# Design review: a nanobody against biphenyl 2,3-dioxygenase

Target, from a bacterial biphenyl 2,3-dioxygenase: MERFVRVARTTDLMPGQKMRVEYDGTPVGLFNIDGEYYAISDMCTHDGGPLVEGELQDDVIICPRHGARFDVRTGQVRSLPAYRPVPTYQVKVEDGDILIAPREED

Starting nanobody (VHH): QLQLVESGGGLVQAGGSLRLSCTASGSTQNMGWFRQGPGKEREFVAYIVGSNGAKYYADSVKGRFTISRDNAKNTLYLQMNSLKSEDTAVYYCAASETAYSGFRVWGKGTRVTVSS

Computed backbone of the complex, before any changes:
Amino acid sequence: MERFVRVARTTDLMPGQKMRVEYDGTPVGLFNIDGEYYAISDMCTHDGGPLVEGELQDDVIICPRHGARFDVRTGQVRSLPAYRPVPTYQVKVEDGDILIAPREED
Amino acid sequence: QLQLVESGGGLVQAGGSLRLSCTASGSTQNMGWFRQGPGKEREFVAYIVGSNGAKYYADSVKGRFTISRDNAKNTLYLQMNSLKSEDTAVYYCAASETAYSGFRVWGKGTRVTVSS
Repeated sequence: MERFVRVARTTDLMPGQKMRVEYDGTPVGLFNIDGEYYAISDMCTHDGGPLVEGELQDDVIICPRHGARFDVRTGQVRSLPAYRPVPTYQVKVEDGDILIAPREED
Repeated sequence: QLQLVESGGGLVQAGGSLRLSCTASGSTQNMGWFRQGPGKEREFVAYIVGSNGAKYYADSVKGRFTISRDNAKNTLYLQMNSLKSEDTAVYYCAASETAYSGFRVWGKGTRVTVSS
């Protein structure tokens, strides 16, 4: 199990909001979807650029440059031009702190 | 440097009303109200999404509080009706500078006391 790192407070991020955070220097998009927190790598797998700056529509983040769509809960691709999912992070909340850790791949 | 200044707090009888104001010194995206009651953690009250004006409320205040924003005046409002003793708190204005920065800018707060 990878080490959890505090990245935000729950008061930083209300339902429907998103923010850029870091795990050991790696940029991560943190999302509050209807009161549940999700975290994915802040990297569009189509062009390698920042992802969290794009539009969030419900649980789909839309890359601002070419419109690739990704499910923020699972990292899965929802539309071209991306082919590969975005890595996700484990998320937990402790005493109002939001913590993340990398997710092991199968 | 973005600054937020709250006003409108005071002493009010239960069942009464107050309107809080928060003036921002510069551009904001999301804006909201939080409060901290005696011996409690700071809690969410309401917020407005900057991009589309959508409004969100904590369950404890739905139907009694109304959040609104006047973009021309850079001012956020909280209309509080049917006030209860449990609404006694310091009310804080919060803002995000961008759509992805989170609520990182806070006012000093304005005290609301609801007497029975």

The site on the target comprised helical Thr11 and Asp12, strand residues Val7 and Gly16 to Arg20, and loop residues Met14, Pro15, Val52 and Glu53. Numbering is sequential along each chain and follows no antibody scheme.

Nothing was measured at the bench; all structures and effects on binding were computed. Each mutant carried one change to the binder and was compared with the incumbent, the best design up to that point.

## Around target Asp12, Pro15 and Gln17

The first change, p.Phe103Tyr, added a hydroxyl to a ring that lay against target Asp12, Met14 and Gln17. Phe103 also shared a backbone hydrogen bond with that aspartate. The predicted effect was strongly negative. The mutant could not be placed confidently on the target, perhaps because the hydroxyl was hard to accommodate in this snug patch.

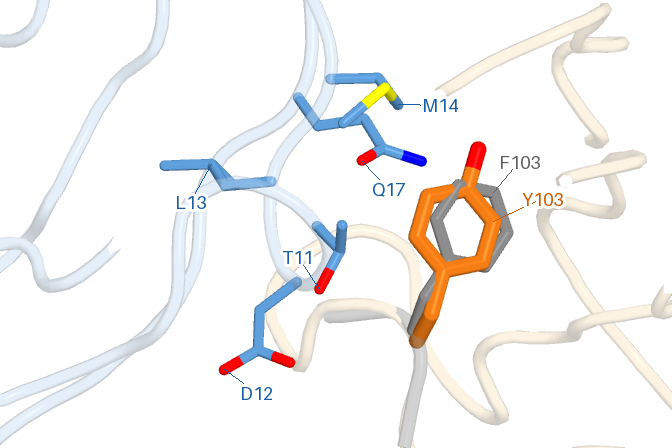
The p.Phe103Tyr mutant overlaid on the incumbent's pose, with the old side chain gray, the new one orange, and target Thr11 to Met14 and Gln17 blue. Each close-up shows one of several predicted models, with close polar atoms joined by dashes; some don't hold up in repeat predictions, and the text doesn't count them.

Binder Asn30 only grazed target Gln17, and p.Asn30Asp turned its amide into an acid. This was predicted to be damaging, and no reliable pose emerged. The two side chains have nearly the same shape, so the added charge or the lost hydrogen-bond donor was the likely cause.

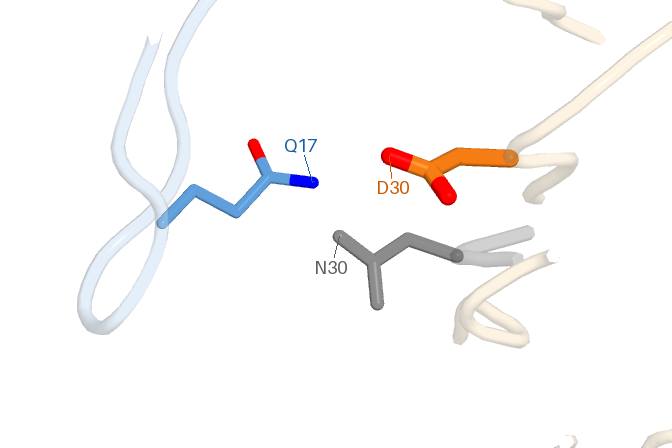
The p.Asn30Asp change beside target Gln17.

With p.Arg104Leu, a hydrophobic residue replaced an arginine that rested on target Asp12 and formed a salt bridge with it. The predicted effect was negative. The binding geometry became uncertain, plausibly because leucine offered the carboxylate no charged partner.

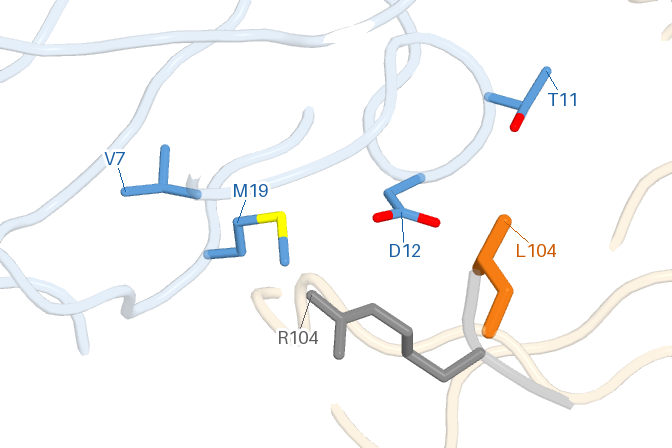
An overlay of p.Arg104Leu on the incumbent's pose, near target Val7, Thr11, Asp12 and Met19.

The change p.Tyr56Phe removed the hydroxyl from a residue in marginal contact with target Pro15. It was predicted to be severely damaging, and the complex could not be modelled with confidence. So faint a contact did not explain so large a loss.

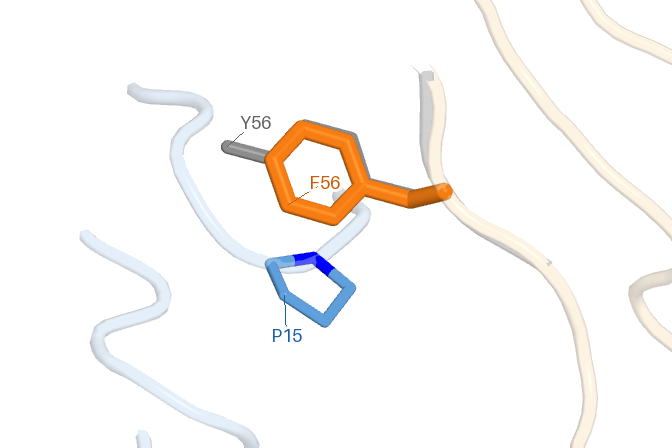
An overlay of p.Tyr56Phe on the incumbent's pose, beside target Pro15.

Binder Val49 had no consistent contact with the target, and p.Val49Leu lengthened it by one carbon. The predicted effect was strongly positive, and this mutant became the incumbent. Leu49 reached target Gly16, binder Arg104 gained a hydrogen bond to the backbone of target Val7, and binder Tyr47 lost its contact with target Gln17. The benefit may have come from removing valine, which branches close to the backbone, and need not have come from the new contacts.

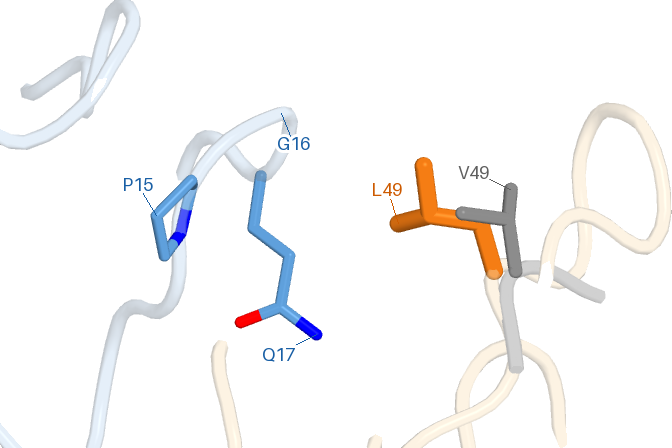
The p.Val49Leu change with target Pro15, Gly16 and Gln17.

## CDR3 along the target's strand and helix

In the binder's third hypervariable loop, CDR3, p.Ser101Arg replaced a serine that skimmed target Lys18 and Met19. It was predicted to be highly damaging. No dependable pose was found, and a long cation may have been unwelcome so near the lysine.

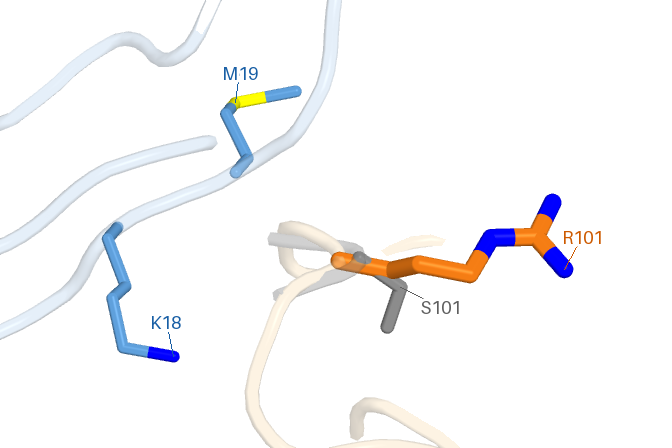
The p.Ser101Arg change beside target Lys18 and Met19.

Next came p.Tyr100His. Binder Tyr100 paired backbone to backbone with target Arg20, lay against Arg20, Val52 and Glu53, and hydrogen-bonded to the glutamate. The predicted effect was strongly negative, leaving the binder's placement unresolved. The smaller, more polar imidazole was probably a poor substitute for tyrosine's broad ring.

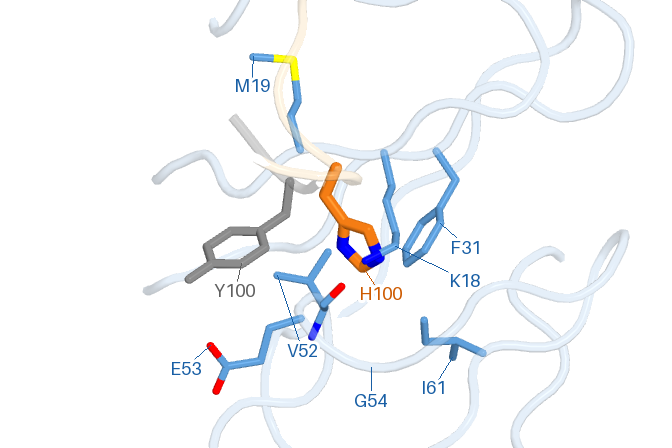
An overlay of p.Tyr100His on the incumbent's pose, among target residues including Lys18, Met19, Val52 and Glu53.

The change p.Phe103Tyr recurred on the Leu49 background, where Phe103 still met target Asp12, Met14 and Gln17. It was predicted to be damaging. Tyr103 kept those contacts and the backbone bond, and added a hydrogen bond to target Gln17, while binder Arg104 lost its bond to target Val7. The new bond may not have repaid the cost of stripping water from the hydroxyl.

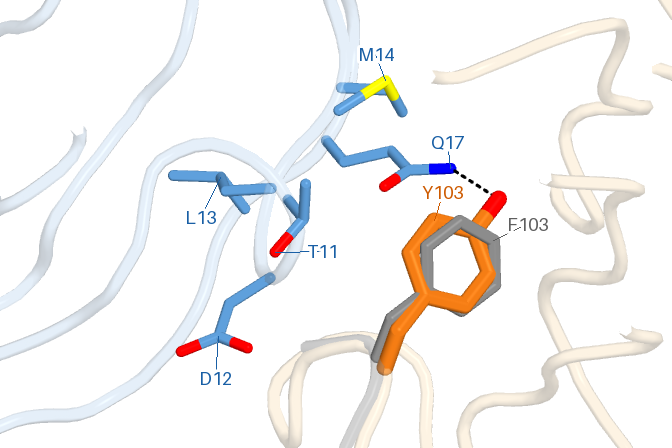
The p.Phe103Tyr change with target Thr11 to Met14 and Gln17.

Binder Ala99, which lightly brushed target Lys18, acquired a hydroxyl through p.Ala99Ser. This was predicted to be advantageous and was carried forward. Ser99 hydrogen-bonded to the lysine, suggesting that it supplied a useful polar partner with little extra bulk.

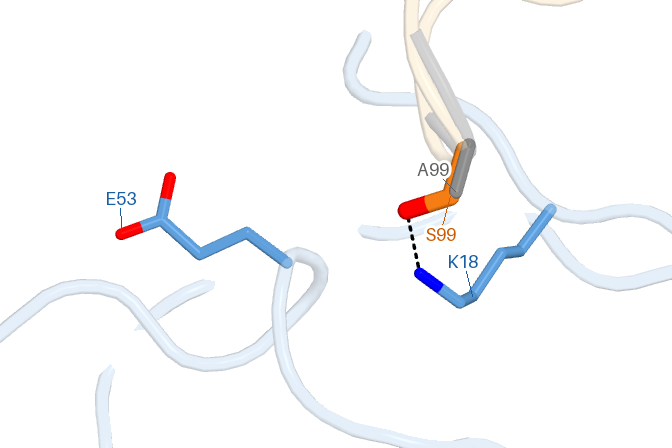
The p.Ala99Ser change near target Lys18 and Glu53.

## Binder position 49 and CDR1

The reversion p.Leu49Val shortened the side chain that touched target Gly16. Its predicted effect was strongly negative. Val49 made no lasting target contact, and binder Tyr47 stopped packing against target Pro15, so valine's branched shape may have disturbed its neighbours.

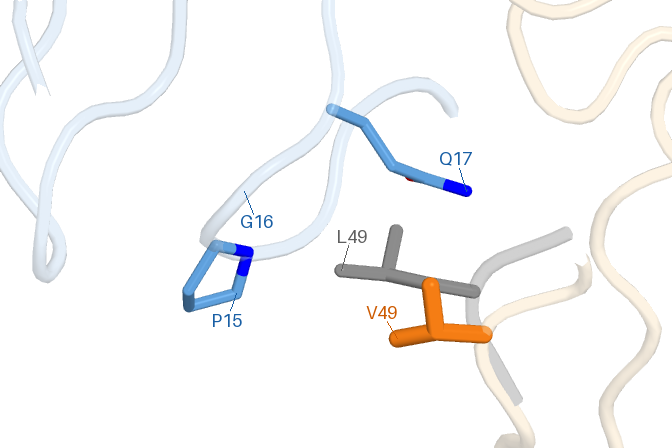
The p.Leu49Val change with target Pro15, Gly16 and Gln17.

In CDR1, p.Gln29Tyr replaced a glutamine that had no stable contact with the target. The predicted effect was positive, making this mutant the incumbent. Tyr29 did not engage the target either, so contacts left the gain unexplained; an influence on loop shape was one possibility.

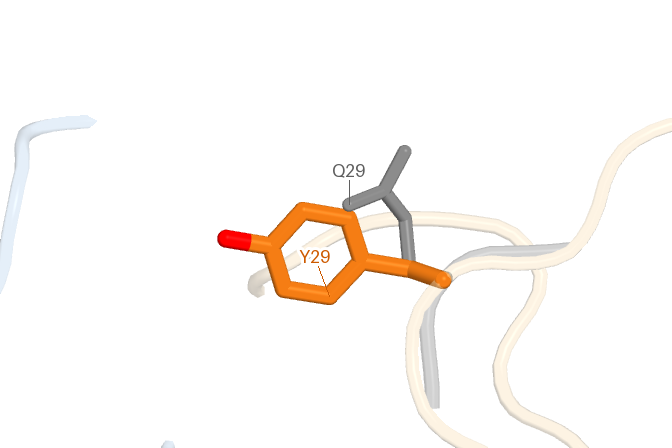
The p.Gln29Tyr change, with no target residue close enough to draw.

One position along, p.Asn30Tyr enlarged a residue that now rested against target Gln17. It was predicted to be severely damaging. Tyr30 kept that contact, binder Tyr47 shifted its packing from target Pro15 to Gln17, and binder Leu49 left target Gly16, although binder Arg104 regained its bond to the backbone of target Val7. The bulky ring probably pushed the interface into a less favorable arrangement.

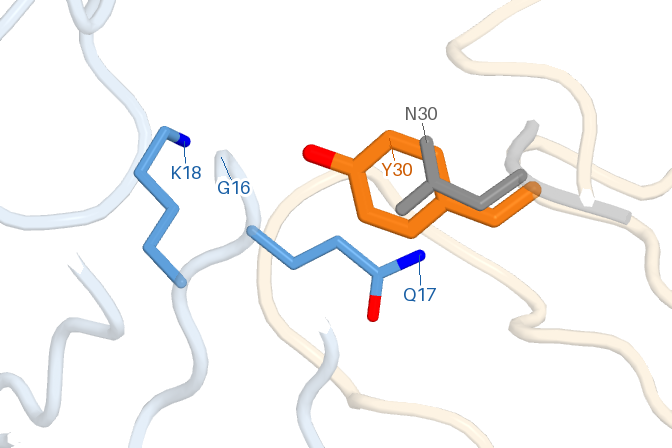
The p.Asn30Tyr change with target Gly16, Gln17 and Lys18.

## Binder positions 99 to 103

The change p.Ser101Thr added a methyl group to the serine at the edge of target Lys18 and Met19. It was predicted to be tolerated, with no clear gain, and the incumbent stayed. Thr101 touched the same pair just as lightly, consistent with room for a small addition.

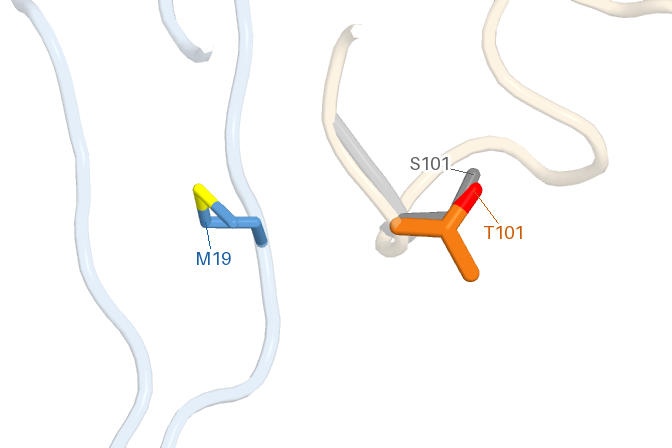
The p.Ser101Thr change beside target Met19.

Binder Ser99 hydrogen-bonded to target Lys18 through both side chain and backbone before p.Ser99Gly removed the side chain. The predicted effect was strongly negative, with no trustworthy pose. Losing the hydroxyl and loosening the loop could both have contributed.

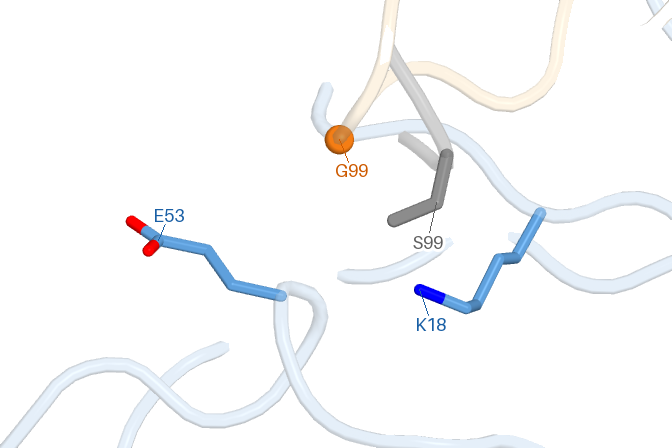
An overlay of p.Ser99Gly on the incumbent's pose, near target Lys18 and Glu53.

With p.Phe103Asn, a small amide replaced the ring that covered target Asp12, Met14 and Gln17. This was predicted to be highly damaging. The mutant had no well-defined placement, probably because asparagine could not provide a nonpolar face for the methionine.

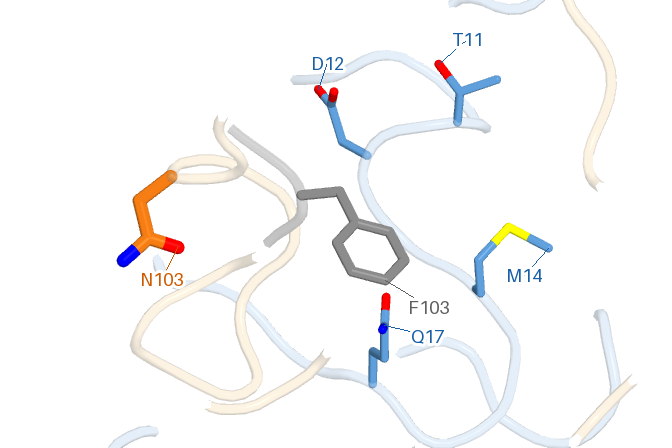
An overlay of p.Phe103Asn on the incumbent's pose, with target Thr11, Asp12, Met14 and Gln17.

The change p.Ser101Arg returned with binder Tyr29 and Ser99 in place, and Ser101 still only brushing target Lys18 and Met19. The predicted effect was negative. Arg101 could now be placed but engaged those residues no more closely, so it seemed to bring bulk and positive charge without a compensating interaction.

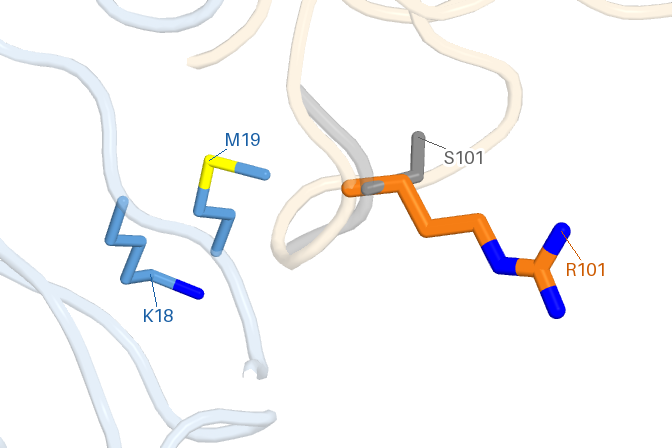
The p.Ser101Arg change with target Lys18 and Met19.

In p.Tyr100Gly, the binder gave up the ring that lay on target Arg20, Val52 and Glu53. This was predicted to be damaging. The backbone bond to target Arg20 survived, and binder Thr98, Ser99 and Gly100 all formed new hydrogen bonds to target Glu53. These apparently could not make up for the lost aromatic packing.

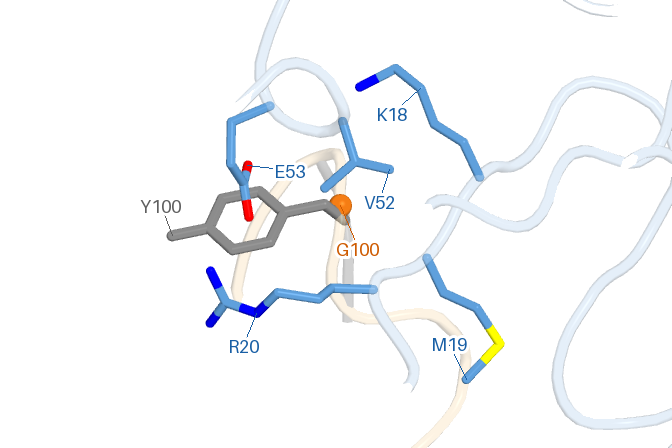
The p.Tyr100Gly change among target Lys18 to Arg20, Val52 and Glu53.

## The face opposite target Met14 to Gln17

The change p.Tyr47Met replaced a tyrosine that sat against target Met14 and Pro15 and hydrogen-bonded to the proline's backbone. The predicted effect was negative. Met47 touched target Met14 and Gln17 but made neither interaction with Pro15, which likely accounted for the cost.

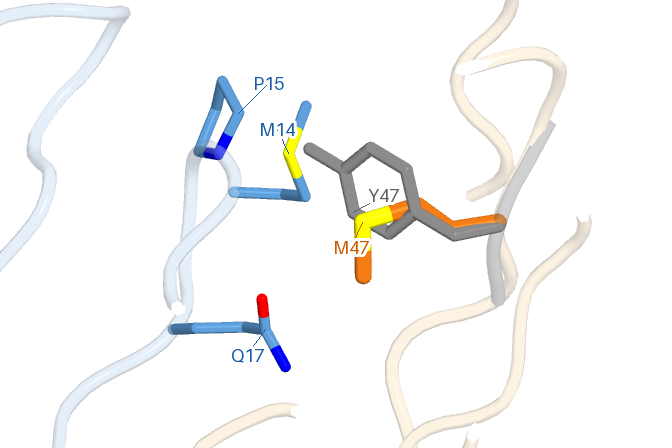
The p.Tyr47Met change with target Met14, Pro15 and Gln17.

Binder Leu49, in contact with target Gly16, was trimmed to a methyl group by p.Leu49Ala. The predicted effect was about neutral, and the incumbent was retained. Ala49 had no persistent target contact, while binder Tyr47 picked up target Gln17. The Gly16 contact thus appeared dispensable, pointing to valine's β-branch as the more likely problem at this position.

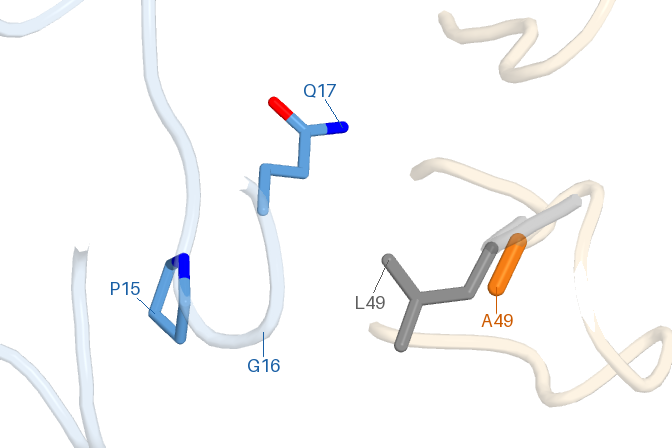
The p.Leu49Ala change with target Pro15, Gly16 and Gln17.

## The whole interface

The best design carried p.Gln29Tyr/p.Val49Leu/p.Ala99Ser. Relative to the start, the combined predicted effect was strongly positive, and the interface was modelled with confidence.

Final nanobody: QLQLVESGGGLVQAGGSLRLSCTASGSTYNMGWFRQGPGKEREFVAYILGSNGAKYYADSVKGRFTISRDNAKNTLYLQMNSLKSEDTAVYYCAASETSYSGFRVWGKGTRVTVSS

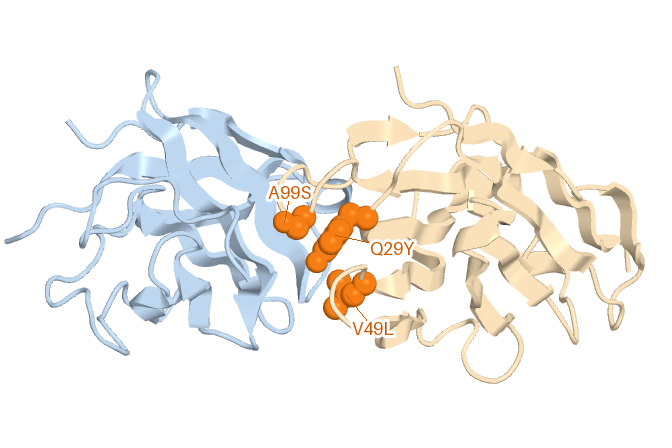
The final complex, with the target pale blue, the binder pale orange, and the side chains of p.Gln29Tyr/p.Val49Leu/p.Ala99Ser as orange spheres.

The predictions favored an aromatic surface around target Met14, formed by binder Phe34, Phe44, Tyr47 and Phe103, though the first two were never varied. Position 103 did best with an unsubstituted phenyl ring, and position 47 with a tyrosine bonded to the backbone of target Pro15. Along the target's strand, they favored a small hydroxyl at binder position 99 for target Lys18, and tyrosine at 100 across target Arg20, Val52 and Glu53. Backbone bonds from binder positions 100 and 103 held CDR3 to target Arg20 and Asp12.

At the binder's margins, the preferences were leucine or alanine at 49, serine or threonine at 101, asparagine at 30, and tyrosine at 29 and 56 for reasons the contacts did not reveal. Arginine was preferred to leucine at 104, although its initial salt bridge was not among the final contacts. The predictions argued against valine at 49, arginine at 101, an acid or a large ring at 30, glycine at 99, and histidine or glycine at 100. Extra hydrogen bonds alone did not justify replacing a well-seated aromatic side chain.